# Shaping a nanobody against a cyclophilin TM1367-like protein

The target is a cyclophilin TM1367-like domain-containing protein from Terriglobia.

Target sequence: MTMYKVIIRVGDIVLDCEWNDSPTANLIHAALPIDARGNYWGGEIYFEIPVQAPQEERARAVVEPGTVAYWPAGHCLCVFWGPTPASEGDECRAASAVNIVGRVINADVLPGLTAREIRVEAGT

Starting nanobody, numbered sequentially along the chain: QVQLQESGGGLVQPGGSLRLSCAASGSVSSIFLMGWYRQPPGKQREWVATIDKFGIIEYADSVKGRFAISRDNAKNTVYLQMNDLKPEDTAVYYCNAMTSSGESWGQGTQVTVSS

All structures and binding effects here are computed, not measured.

## CDR2 and CDR3

What happens when T50→Q lengthens a polar side chain in the nanobody's CDR2? The variant ranks far worse, so the starting design remains the reference, the best design so far. T50 only grazes target A95, and the glutamine variant cannot be placed reliably on the target. There may be too little room for a longer side chain.

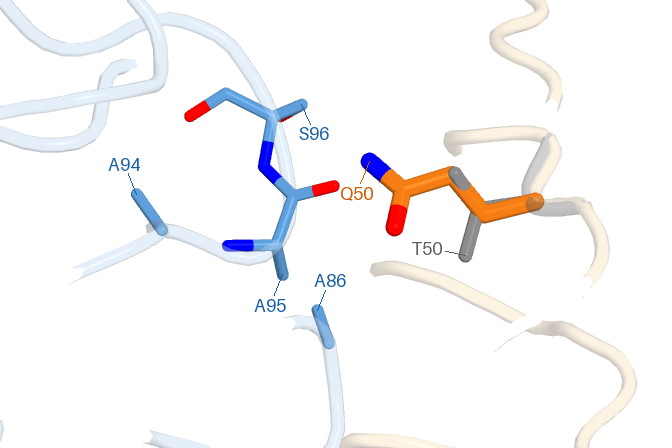
T50→Q laid onto the earlier pose, with the old side chain gray, the new one orange, and target A86, A94, A95 and S96 blue. These views use one predicted model apiece and draw its polar contacts as dashes; the text counts only contacts that most of the models share.

How does E103→D, a shorter acid in CDR3, compare? It is predicted to boost binding and is carried forward. Both acids rest against target W41 and hydrogen-bond to it. Aspartate may hold the same arrangement with less flexibility to give up.

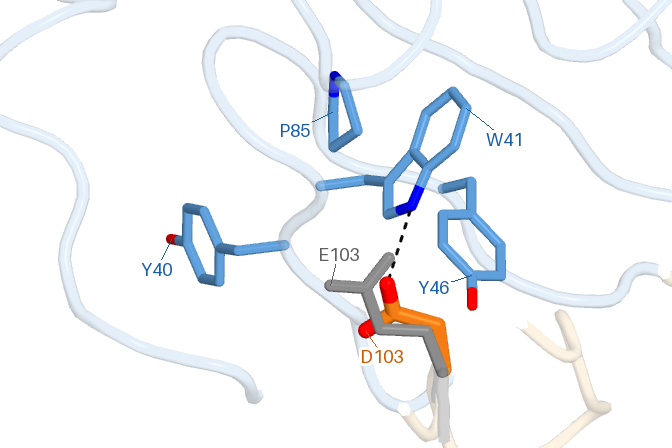
E103→D with target Y40, W41, Y46 and P85.

What does M98→L do in the same loop? The modelled interaction gets stronger, and the swap joins the reference. Leucine loses methionine's contact with target A95 but stays against the target's W41, Y46 and W71. A compact, branched hydrophobic side chain probably fits this aromatic cluster better.

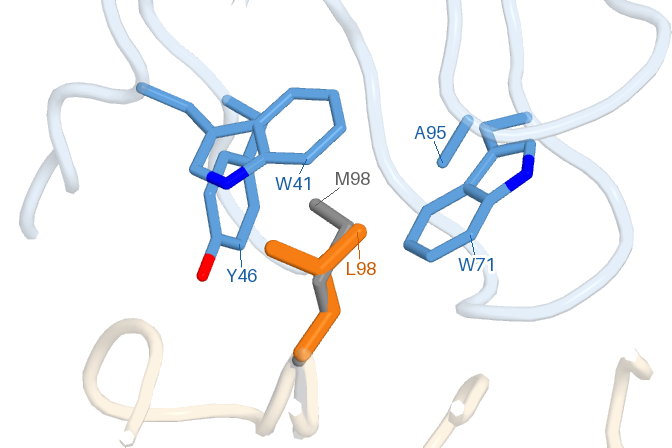
M98→L among target W41, Y46, W71 and A95.

Does F54→L, which removes a ring from CDR2, matter? The ranking is essentially unchanged, so the reference keeps F54. Either side chain covers target P72 and A73, suggesting that the ring is dispensable. Binder K53 loses its hydrogen bond to the backbone of target A73, with no evident net cost.

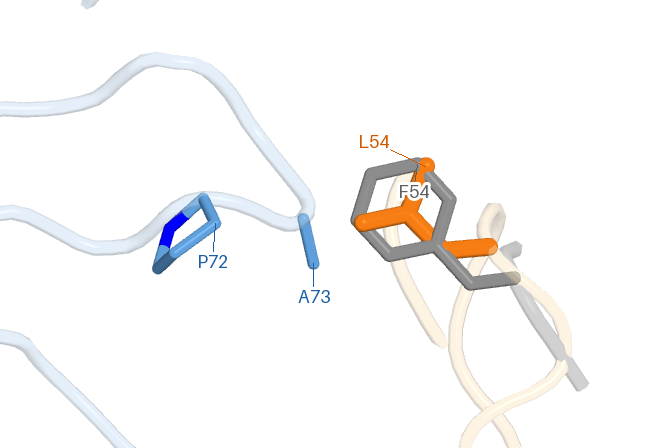
F54→L beside target P72 and A73.

How does CDR3 respond to D103→H? Binding is predicted to diminish sharply, and D103 stays. Aspartate hydrogen-bonds to target W41, whereas the histidine variant yields no trustworthy complex. Since both acids make that bond, a carboxylate may suit the tryptophan's ring NH better than a bulkier, largely neutral imidazole.

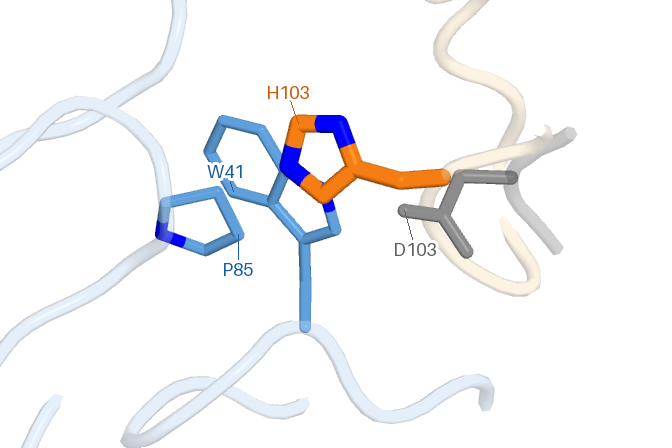
D103→H laid onto the earlier pose, with target W41 and P85.

What comes of adding a ring to CDR3 with S101→Y? This step underperforms heavily in silico and is dropped. Tyrosine, like serine, only brushes target N39 and R116, so its bulk adds little there. Elsewhere, binder F54 loses contact with target P72, but this hardly explains so large a fall.

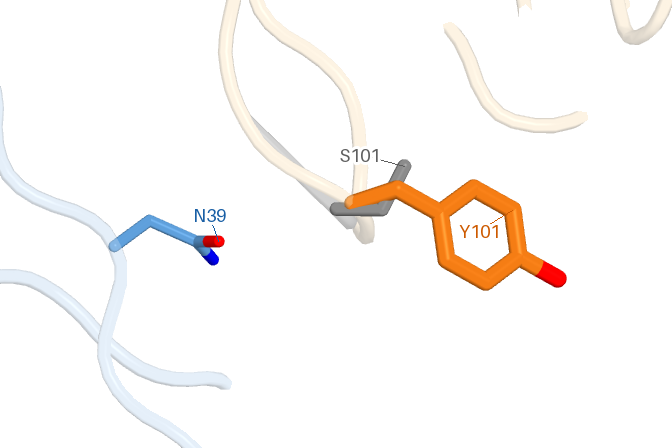
S101→Y near target N39.

And S100→H, one position earlier? It ranks far below the reference, which keeps serine. S100 hydrogen-bonds through its backbone to target N39, and the variant has no dependable binding position. A larger side chain may disturb the loop shape that presents this backbone.

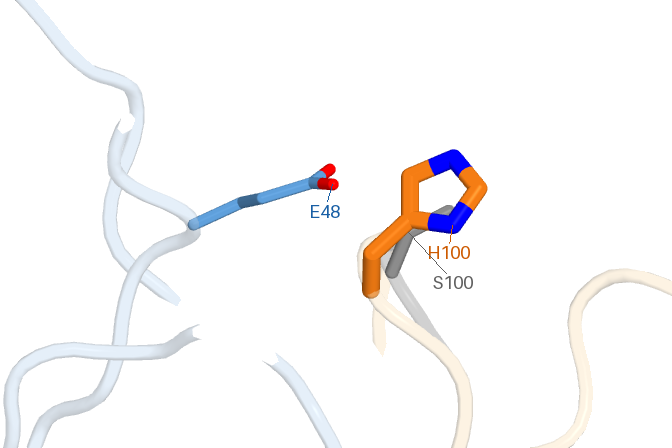
S100→H with target E48.

## Around target W71 and the adjoining helix

What is the effect of K53→F, trading a charge for a ring in CDR2? The modelled interaction gets much weaker, and lysine is retained. K53 lies against target A73 and hydrogen-bonds to its backbone, while the variant's placement is uncertain. This position may prefer a flexible, charged side chain to a rigid hydrophobic one.

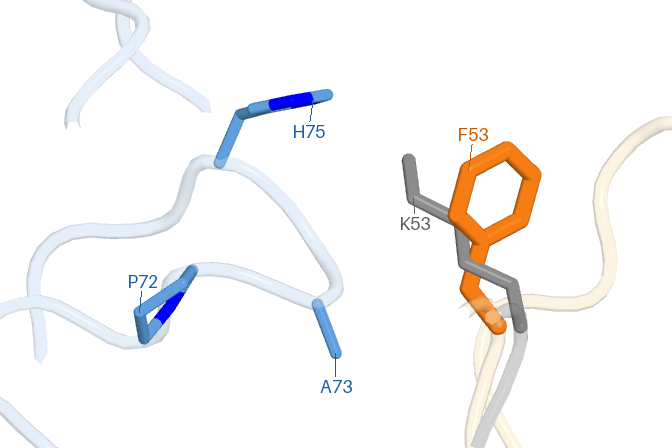
K53→F beside target P72, A73 and H75.

How does F32→L fare in CDR1? It ranks far worse and is set aside. Phenylalanine spans target E48, W71, G74 and C76, whereas leucine reaches only W71 and G74. The broad, flat ring appears to fill a space that leucine cannot.

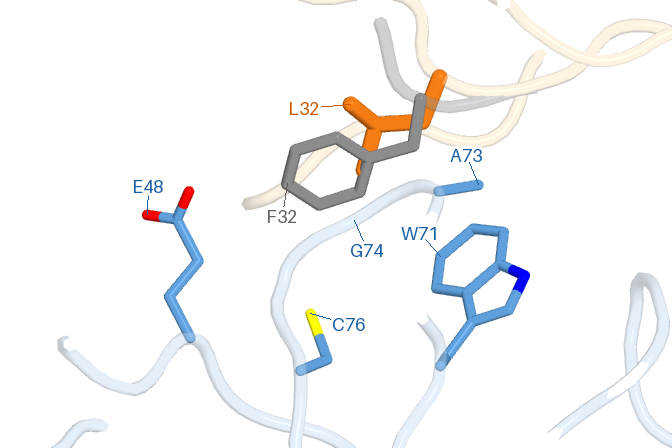
F32→L among target E48, W71, A73, G74 and C76.

What about trimming its neighbor with L33→A? This swap outperforms the reference in silico and is adopted. Alanine still touches target W71 but gives up A95. Meanwhile, binder T50 settles against target A95, binder W47 reaches target E88, and binder D52 gains a hydrogen bond to target S96. Removing bulk seems to let the surrounding surfaces sit closer.

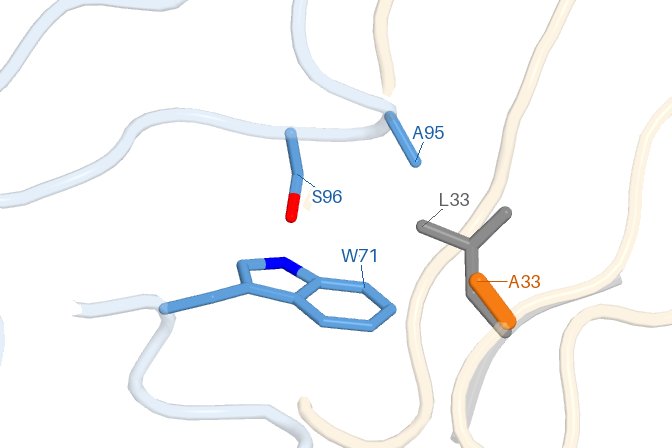
L33→A with target W71, A95 and S96.

Does K53→R, which preserves the positive charge, change anything? Predicted binding stays about level, so the reference keeps lysine. Arginine maintains the hydrogen bond to the backbone of target A73, though it no longer nestles against that residue. This fits a position that tolerates long, basic side chains.

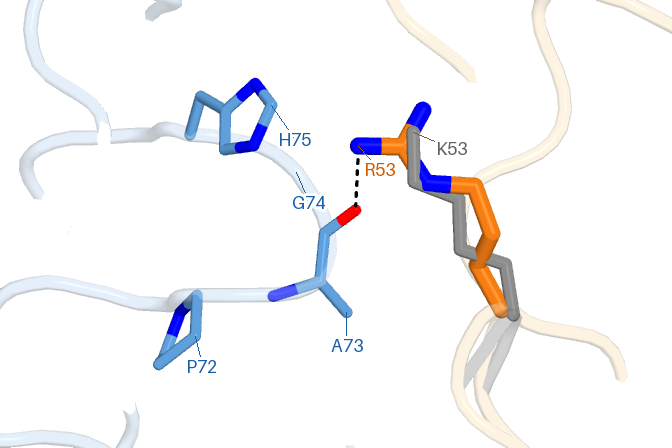
K53→R beside target P72, A73, G74 and H75.

What does an added hydroxyl do in F32→Y? It is predicted to diminish binding, and F32 stays. Tyrosine keeps the contacts with target W71, G74 and C76, but meets E48 through a hydrogen bond instead of close packing. That bond may not repay the cost of stripping water from the hydroxyl and the acid.

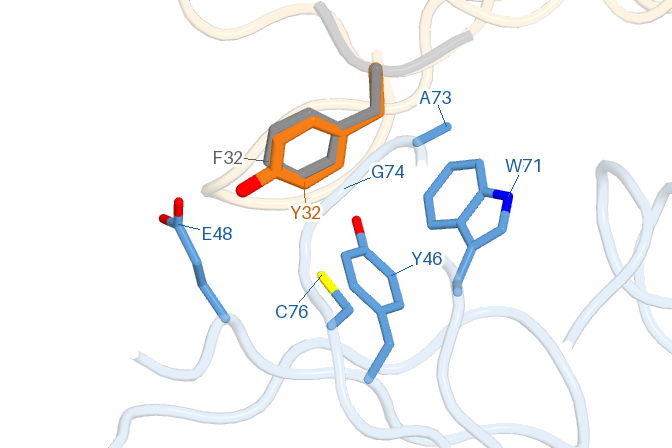
F32→Y among target Y46, E48, W71, A73, G74 and C76.

## The target's strands and the A95 loop

How does G102→P, a stiffening of CDR3, play out? The design ranks much worse, leaving the reference unchanged. The glycine backbone hydrogen-bonds to target N39 and Y46, while proline merely skims N39 and R116. Binder S101 picks up a backbone bond to target Y46, apparently too little to compensate. Proline lacks a backbone NH and restricts the loop's shape, and either could matter.

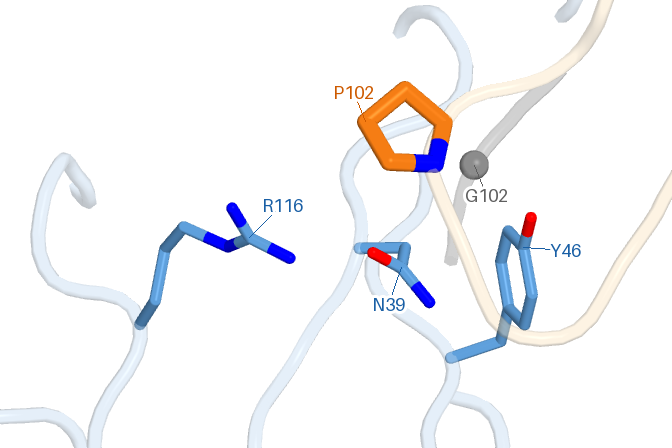
G102→P with target N39, Y46 and R116.

What follows when A33→Y puts a large ring in CDR1? The modelled interaction becomes far weaker, so alanine remains. A33 sits against target W71, and no convincing complex emerges with tyrosine. Crowding is a likely cause, consistent with the earlier gain from shrinking leucine.

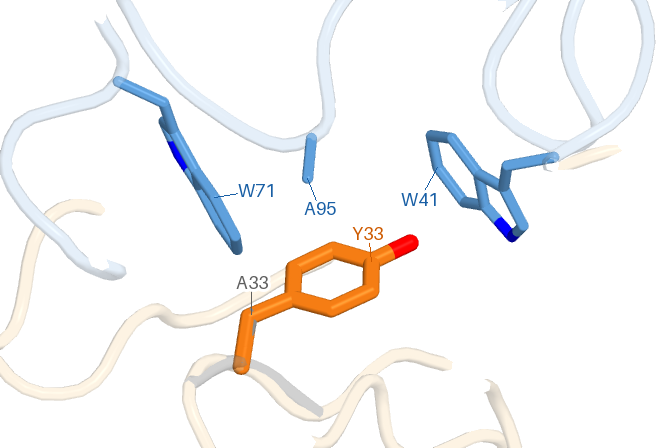
A33→Y near target W41, W71 and A95.

What if T50→V replaces a CDR2 hydroxyl with a methyl group? It underperforms by a wide margin in silico and is discarded. Both residues lie against target A95, so the contacts do not explain the loss. Taken with the glutamine result, it suggests that both small size and polarity count here.

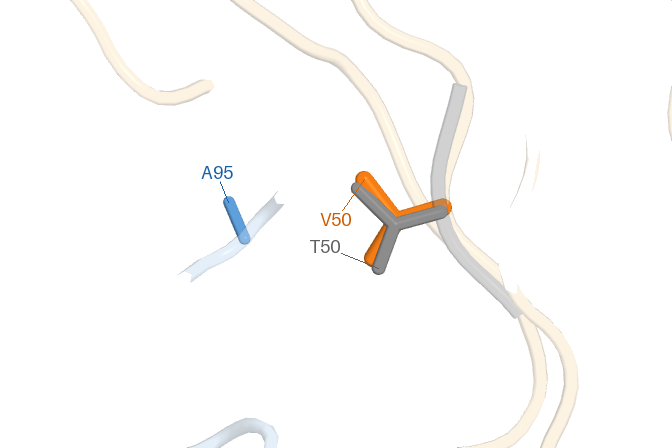
T50→V beside target A95.

How does G102→L do, given that leucine retains a backbone NH? It is predicted to diminish binding greatly, and glycine is kept. The variant cannot be positioned with confidence, so the fate of glycine's bonds to target N39 and Y46 is unknown. Together, the proline and leucine results suggest that CDR3 needs glycine's small size or unusual backbone freedom.

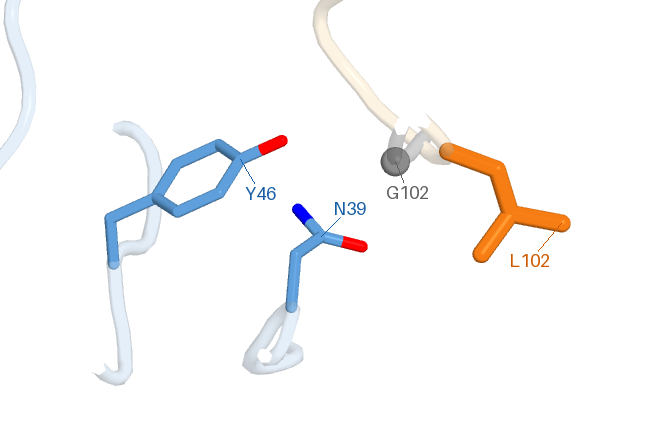
G102→L with target N39 and Y46.

What does a charge do in L98→E? This step ranks far worse, and the reference holds. Leucine lies among target W41, Y46 and W71, while the glutamate variant finds no reliable fit. Burying an acid in a cluster that accepts methionine and leucine is probably costly.

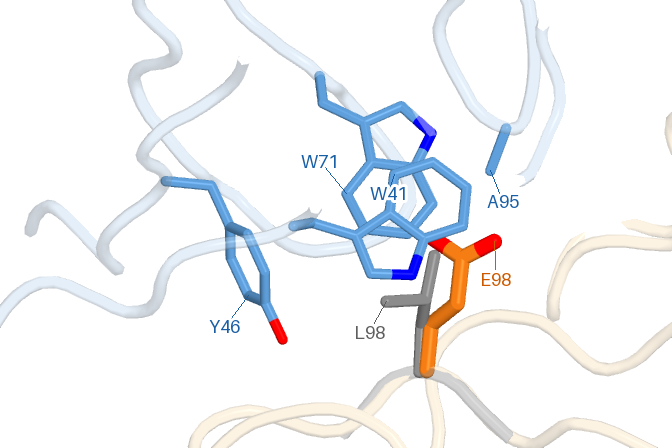
L98→E laid onto the earlier pose, with target W41, Y46, W71 and A95.

## CDR2 at target P72 and A73

How does F54→L fare now that the reference carries A33? It ranks better and is kept. Leucine covers target P72 and A73 as phenylalanine does, while binder K53 loses both its hydrogen bond and its packing contact with target A73. These contacts do not account for the gain. Only L33→A separates this step from the earlier, neutral attempt, so an altered seating of the nanobody may favor leucine.

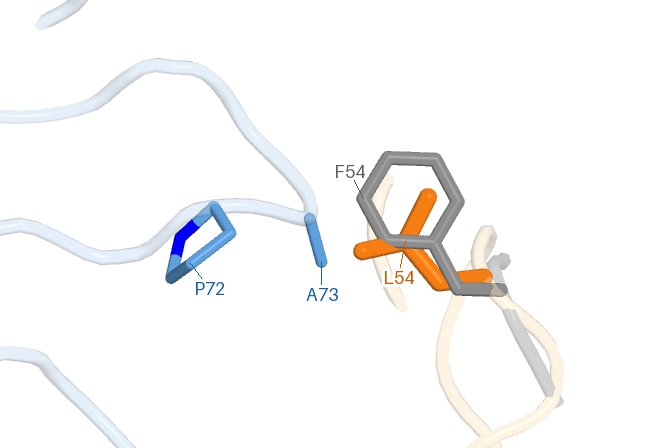
F54→L with target P72 and A73.

## What this target wants from a binder

The best design carries L33→A/F54→L/M98→L/E103→D. It ranks far better than the starting nanobody, and its interface is predicted with confidence.

Final sequence: QVQLQESGGGLVQPGGSLRLSCAASGSVSSIFAMGWYRQPPGKQREWVATIDKLGIIEYADSVKGRFAISRDNAKNTVYLQMNDLKPEDTAVYYCNALTSSGDSWGQGTQVTVSS

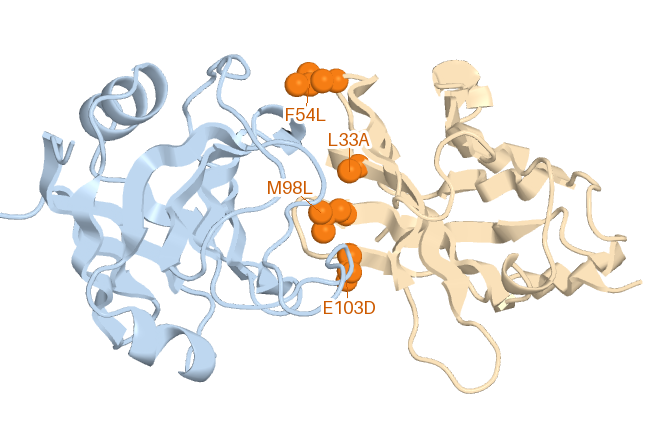
The final complex, with the target pale blue, the binder pale orange, and side chains that differ from the start as orange spheres.

The predictions favor closely fitted hydrophobic side chains on the target's aromatic patch of W41, Y46 and W71. In the binder, that means leucine at 98, phenylalanine at 32 and a small alanine at 33.

In CDR3, they favor a short acid at 103 facing target W41, serines at 100 and 101, and glycine at 102. The backbones of binder T99, S100 and G102 form the hydrogen-bond network with target N39 and Y46, so loop shape probably matters as much as side-chain chemistry.

In CDR2, the preferred design has threonine at 50 against target A95, aspartate at 52 bonded to target S96, and leucine at 54 over target P72 and A73. That leucine shows an advantage only once binder A33 is present. Lysine and arginine rank alike at 53, though K53 ends without a clear contact. The binder's framework residues Y37 and W47 cover the target's loop residues P85, A86, E88 and R93, but no swap tests them or binder D52.

The predictions argue against bulk at binder positions 33 and 100 to 102, proline at 102, an acid at 98, histidine at 103 and phenylalanine at 53. Even the conservative swaps T50→V and F32→Y are predicted to diminish binding.